The target was an Hfq-related domain-containing protein from Cyanophyceae.

Target sequence: MSTELDVKLPSFRQLQTLIQEESEVEIKLITNDLLVGKVRWQDNFCICLLDHYDQPTIVWKQAIVFLKPKP

Starting nanobody, numbered sequentially along the chain: QVQLQESGGGLVQAGGSLRLSCAGSGRTFSRLDMAWFRQAPGKEREFVSSINKSGSLIVYRDSVKGRFTIARDNAANAVYLQMNSLKPEDTAVYYCAAADWETGSIYWGQGTQVTVSS

Structure prediction before any mutation:
């Protein structure tokens, strides 16, 4: 099992840029739910998403269909 | 700190059922988002199911949807995975995971072996 961050991946680097820019994103889950917020942090398994009230949700990366920035 | 211990694994025939339990100690369990992962030999650890701290968002991997049910009991500091209609491809070590949004920490249990014979 790997517990190390894989910072080489383009997806990891792109998401890190969105975190640094405090960009809002849309995340589509395999349940077909759509989540909107800003990503506070990430690791190999999770994204911490803050909604408009700064309330966190942990999103498990393997449960994501897509993640896209909002302009 | 949070410590997690899985139990309930074992050997079962295809079509059978098992109920996994994950007991937590340390921080208040009700503030943690919980998940089950599994890992078969030679494969990467894969997501099985998750339940957020309030229980309002439950997610299943497609291959287990309709067969597995995740539940949490915050008073007992526990999360469960009811596994029905088990298949040989469900054979794996099952890990309980807890994510703490405040500290950015993810806690893993030691795992429990589930073996499904055909």
């Amino acid at each position: 099992m790997s517990t190390e961050l894989d910072v080489k991946l383009p997806s990891f680097r792109q998401l890190q840029t969105l975190i640094q820019e405090e960009s809002e994103v849309e995340i589509k889950l395999i349940t077909n739910d759509l989540l909107v917020g800003k990503v506070r942090w990430q690791d190999n398994f999770c994204i911490c998403l803050l909604d408009h009230y700064d309330q966190p949700t942990i999103v498990w990366k393997q449960a994501i269909v897509f993640l896209k920035p909002k302009p | 700190q949070v410590q997690l211990q899985e139990s309930g694994g074992g050997l079962v025939q295809a079509g059978g059922s098992l109920r996994l339990s994950c007991a937590g100690s340390g921080r208040t369990f009700s503030r943690l988002d919980m998940a089950w992962f599994r890992q078969a030999p030679g494969k990467e650890r894969e997501f099985v199911s998750s339940i957020n701290k309030s229980g309002s968002l439950i997610v299943y991997r497609d291959s287990v949807k309709g067969r597995f049910t995740i539940a949490r009991d915050n008073a007992a500091n526990a999360v469960y995975l009811q596994m029905n209609s088990l298949k040989p491809e469900d054979t794996a070590v099952y890990y309980c995971a807890a994510a703490d949004w405040e500290t950015g920490s993810i806690y893993w249990g030691q795992g429990t072996q589930v073996t499904v014979s055909s």

All structures and binding effects described here came from computation, not measurement.

The first variant was Ile106→Thr in CDR3, where the isoleucine lay against the target's Asp43, Phe45 and Cys46. Predicted binding was improved, and this became the baseline. Threonine traded those contacts for a hydrogen bond to Asp43, suggesting that a small hydroxyl suited the carboxylate better than a hydrocarbon did.

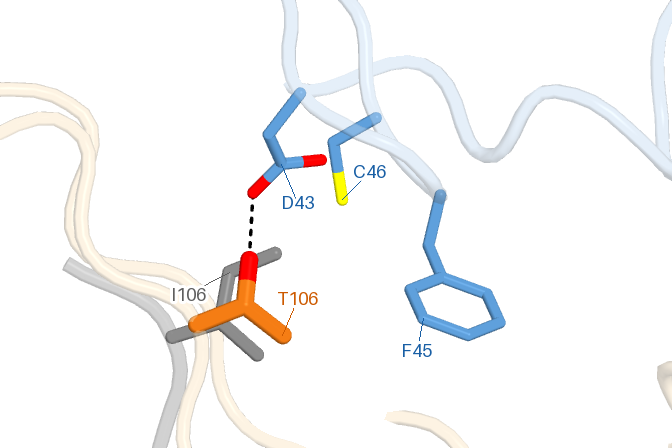
Ile106→Thr beside target Asp43, Phe45 and Cys46, with the old side chain gray, the new one orange and target residues blue. These views use one predicted model apiece and draw its polar contacts as dashes; the description keeps to bonds found in a majority of the models.

Ala97→Phe/Trp101→Val changed two CDR3 residues. Ala97 rested on the target's Trp60, while Trp101 covered Pro56 and Ile58 and made a backbone hydrogen bond to Trp41. The pair was computed to be strongly unfavorable. No reliable binding mode emerged; phenylalanine may have crowded Trp60, though the edits were not separated.

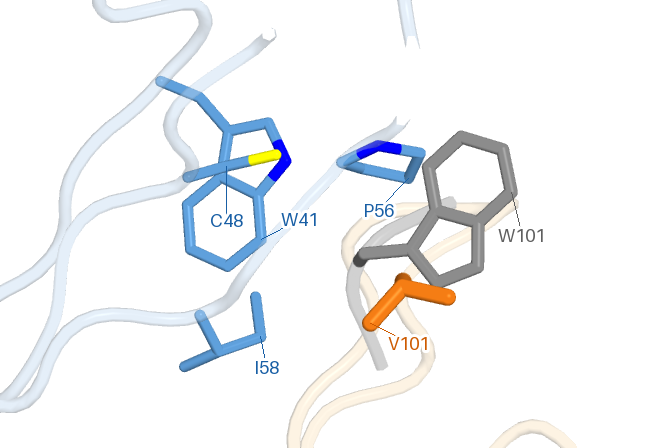
Trp101→Val with target Trp41, Cys48, Pro56 and Ile58.

In Asp100→Leu/Gly104→Pro, both original CDR3 residues only grazed the target's Trp41, the glycine also brushing Asp43. Computed binding went up, and both edits joined the baseline. Leu100 stayed peripheral, but Pro104 settled against Trp41, and the binder's Thr106 gained a backbone hydrogen bond to Asp43 and contact with Trp60. Proline may have stiffened the loop while offering its ring to the indole, although leucine could also have contributed.

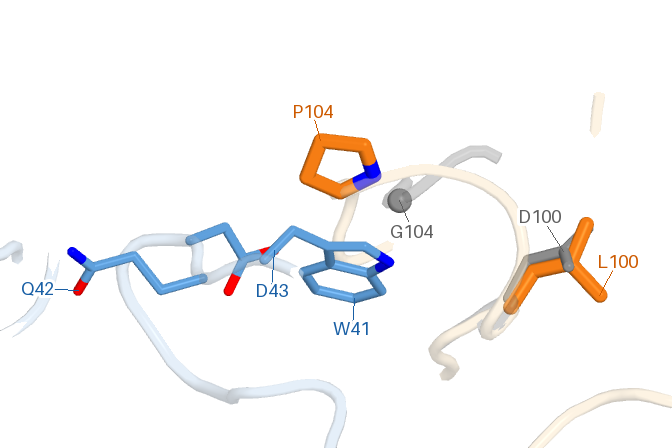
Asp100→Leu/Gly104→Pro near target Trp41, Gln42 and Asp43.

Pro104→Arg/Ser105→Leu replaced that proline on Trp41 and a serine that lightly touched the target's Trp41 and Asp43. The calculation strongly disfavored it. Arg104 still reached Trp41 but brought its positive charge near the target's Arg40, Leu105 found no lasting partner, and the binder's Trp101 lost contact with Arg40. Repulsion and a looser loop were both plausible causes.

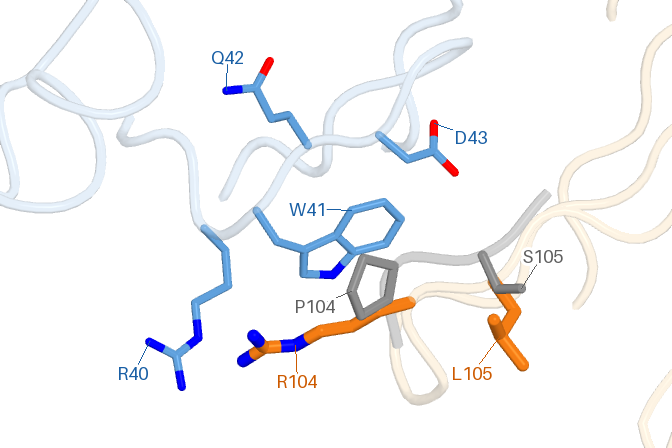
Pro104→Arg/Ser105→Leu with target Arg40, Trp41, Gln42 and Asp43.

Next came Asp33→Gly/Ala98→Val. The binder's Asp33, in CDR1, leaned on the target's Ile58 and hydrogen-bonded to its backbone, while Ala98 in CDR3 skimmed Trp60. Predicted binding was reduced. Both new residues made only marginal contact, and framework Phe37 came away from the target's Phe45. Losing the side chain that held the target strand probably mattered, but valine may have shared the cost.

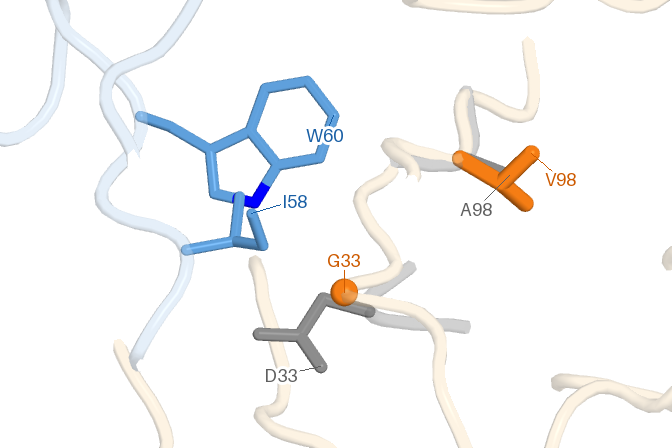
Asp33→Gly/Ala98→Val beside target Ile58 and Trp60.

Thr103→Ser/Ser105→Arg involved two CDR3 residues at the fringe of the target's Trp41, with Ser105 also near Asp43. This was predicted to be essentially neutral, and the baseline stayed. The replacements were just as loosely engaged, and arginine formed no salt bridge with Asp43, so both positions probably faced mostly solvent.

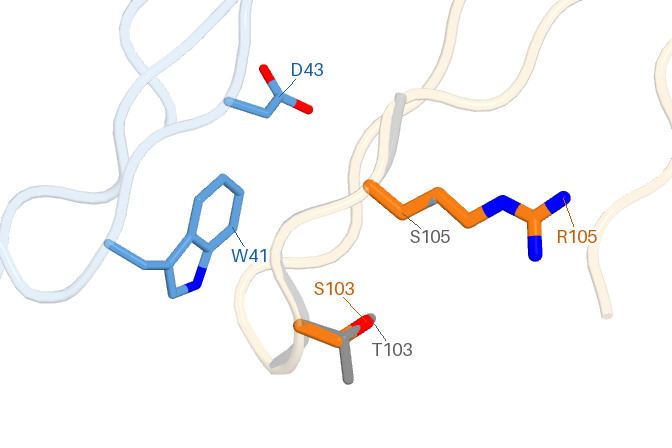
Thr103→Ser/Ser105→Arg near target Trp41 and Asp43.

Ile58→Thr altered the binder's own Ile58, a CDR2 residue in faint contact with the target's Thr31. Computed binding went down. Threonine touched Thr31 just as lightly, but the binder's Asp33 lost its hydrogen bond to the target strand and its Leu57 left the target's Leu29. The effect seemed indirect, perhaps through weaker support for the loops.

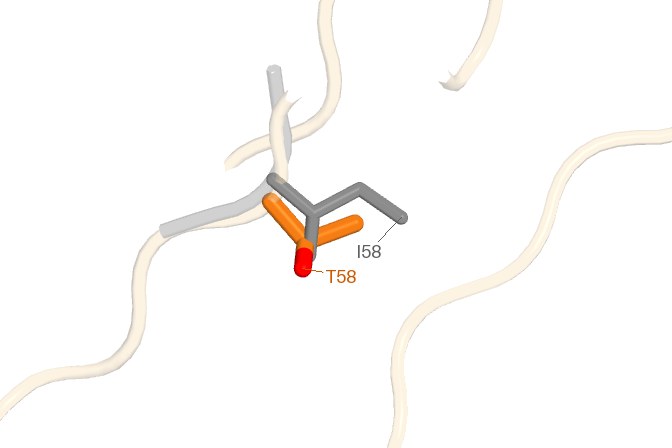
Ile58→Thr in the binder, with no target residue close enough to be drawn.

Val59→His/Pro104→Glu exchanged the CDR2 valine that sat against the target's Ile30 and Thr31, together with the proline on Trp41. It was predicted to be highly deleterious. The complex could not be modelled with confidence. Each edit put a polar group in place of a nonpolar contact, and either might have been responsible.

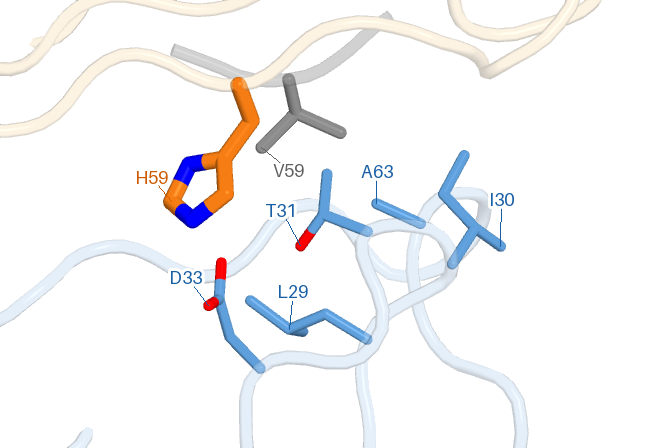
Val59→His with target Leu29, Ile30, Thr31, Asp33 and Ala63.

Trp101→Phe/Glu102→Ala returned to CDR3, where the tryptophan now spanned the target's Arg40, Pro56 and Ile58, and the glutamate lay loosely by Arg40 and Trp41. The calculation disfavored the pair. Phe101 kept the backbone hydrogen bond to Trp41 and the contacts with Pro56 and Ile58, but neither new residue reached Arg40. Losing the indole contact or the nearby negative charge could have accounted for it.

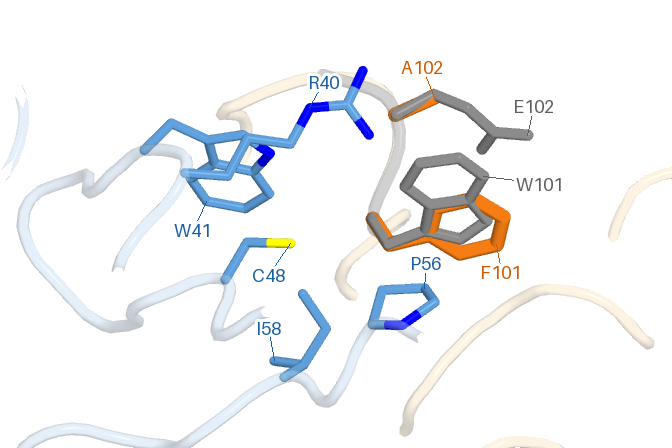
Trp101→Phe/Glu102→Ala with target Arg40, Trp41, Cys48, Pro56 and Ile58.

Ala99→Phe enlarged a CDR3 residue nestled against the target's Ile58 and Trp60. Predicted binding was sharply reduced. No dependable placement of the nanobody was found, most likely because a space suited to a methyl group could not take a ring.

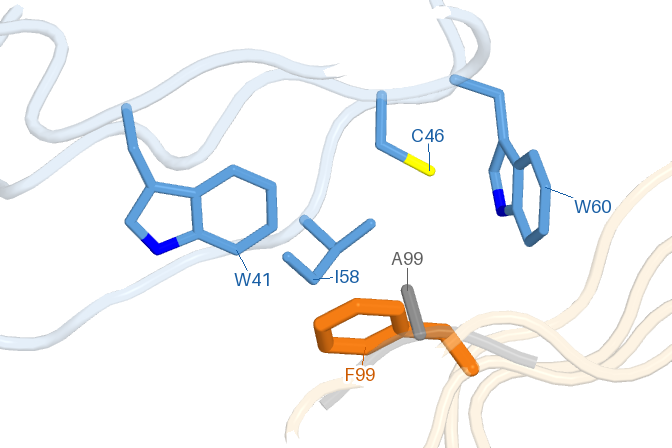
Ala99→Phe among target Trp41, Cys46, Ile58 and Trp60.

Ser50→Leu/Pro104→Val changed the CDR2 serine against the target's Trp60 and the proline against Trp41. Computed binding fell steeply, and the docking became uncertain. Leucine may have been too large beside Trp60, or valine may have lacked proline's hold on the loop.

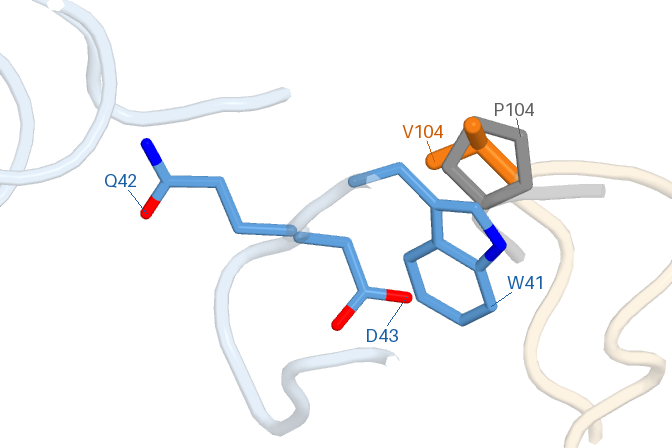
Pro104→Val near target Trp41, Gln42 and Asp43.

Ala99→Lys put a long, charged side chain in place of the methyl against the target's Ile58 and Trp60. The edit was computed to be very unfavorable. Lysine kept those contacts, added Trp41 and Cys46, and formed a salt bridge with Asp43. However, the binder's Thr106 lost its hydrogen bonds to Asp43, and its Asp33 lost the one to the target strand. The extra contacts apparently did not repay forcing a large residue into a tight site.

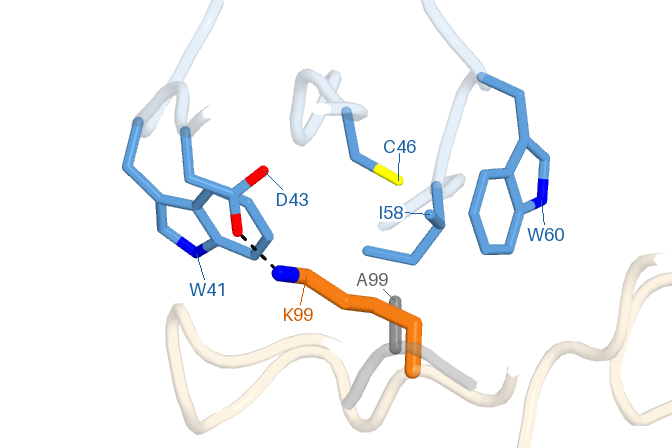
Ala99→Lys with target Trp41, Asp43, Cys46, Ile58 and Trp60.

Ala35→Glu, in CDR1, replaced another alanine resting on the target's Trp60. Predicted binding dropped heavily. The variant gave no trustworthy complex, as might be expected from burying a larger, charged group against a hydrophobic surface.

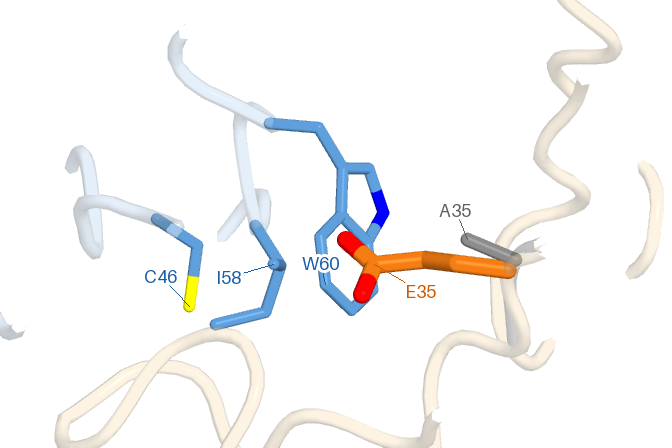
Ala35→Glu laid onto the earlier design's pose, with target Cys46, Ile58 and Trp60.

Asp33→Tyr/Trp101→Pro changed both the aspartate bonded to the backbone of the target's Ile58 and the tryptophan over Arg40, Pro56 and Ile58. The pair was predicted to be beneficial and became the baseline. Tyr33 hydrogen-bonded to the backbone of Pro56 and lay along the target's Thr57 and Ile58. Pro101 gave up Arg40 but kept Pro56, Ile58 and the backbone bond to Trp41, so the indole was evidently dispensable in this setting. Tyrosine may have covered more of the strand while proline steadied CDR3, but neither was tested alone.

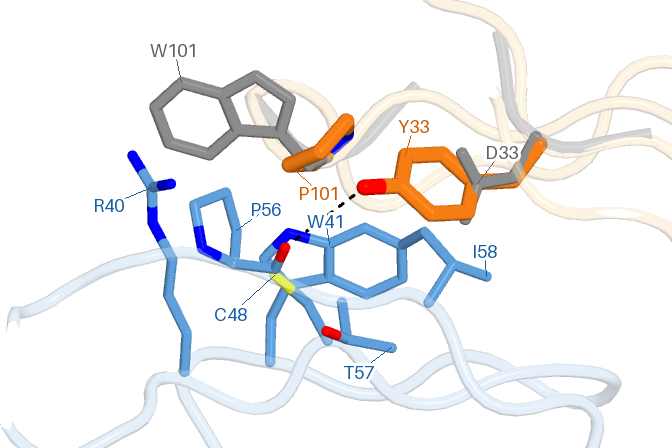
Asp33→Tyr/Trp101→Pro with target Arg40, Trp41, Cys48, Pro56, Thr57 and Ile58.

Tyr33→Lys/Glu102→Asp replaced that tyrosine along the target's Pro56, Thr57 and Ile58, and shortened a glutamate that just reached Trp41. The calculation disfavored this by a wide margin. With no credible complex to inspect, loss of the ring and its hydrogen bond was the likelier explanation, though an unproven one.

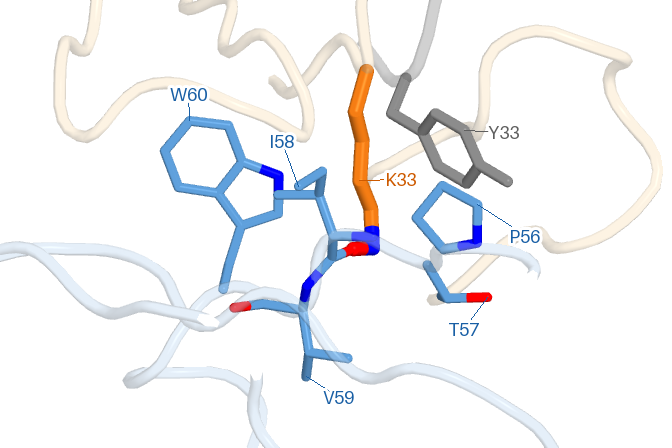
Tyr33→Lys beside target Pro56, Thr57, Ile58, Val59 and Trp60.

Ile58→Leu/Ala99→Leu combined a change in the CDR2 residue that brushed the target's Thr31 with one in the alanine against the target's Ile58 and Trp60. Computed binding went far down, leaving no well-defined pose. Crowding at position 99 would fit the phenylalanine and lysine results, although binder position 58 had also been sensitive.

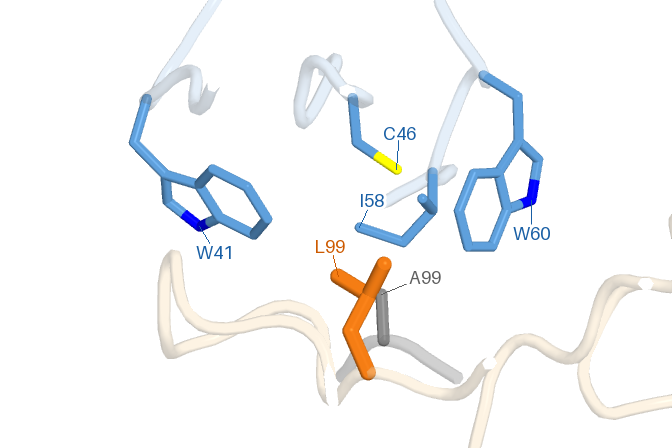
Ala99→Leu among target Trp41, Cys46, Ile58 and Trp60.

The best design overall carried Asp33→Tyr/Asp100→Leu/Trp101→Pro/Gly104→Pro/Ile106→Thr. Its interface was modelled with confidence, and its predicted binding was greatly improved over the start.

Final sequence: QVQLQESGGGLVQAGGSLRLSCAGSGRTFSRLYMAWFRQAPGKEREFVSSINKSGSLIVYRDSVKGRFTIARDNAANAVYLQMNSLKPEDTAVYYCAAALPETPSTYWGQGTQVTVSS

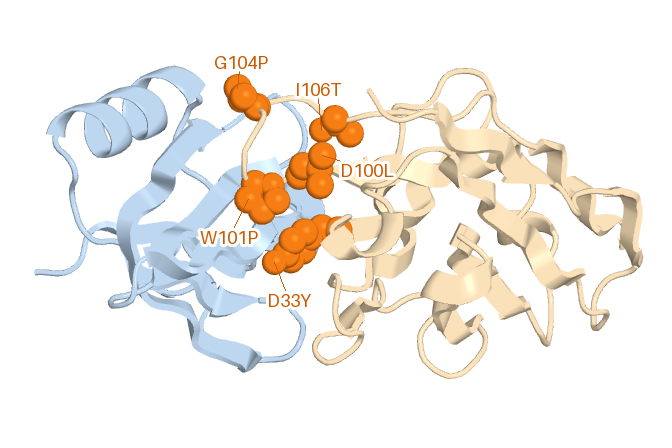
The whole final complex, with the target pale blue, the binder pale orange and side chains that differ from the start as orange spheres.

Taken together, the predictions favored a binder that left room for the target's Trp60 and Ile58, with small residues at Ala35, Ser50, Ala97 and Ala99. The evidence was clearest at 35 and 99, where single edits could be judged. Around this center, the framework's Phe37, Phe47 and Trp108 met the target's Phe45, Trp60, Gln62 and Ala63, and the backbones of Arg45 and Phe47 bonded to Gln62; these residues were never varied. In CDR2, Val59 offered a compact nonpolar contact to the target's Ile30 and Thr31, and isoleucine was preferred at 58.

At the rim, the calculation favored a hydroxyl at binder position 106 for the target's Asp43 and, within paired edits, tyrosine at 33 along the target strand and prolines at 101 and 104 by Trp41. It argued against bulk or charge beside Trp60, a salt bridge bought at the expense of existing hydrogen bonds and, less certainly, positive charge near Arg40 or replacement of Pro104.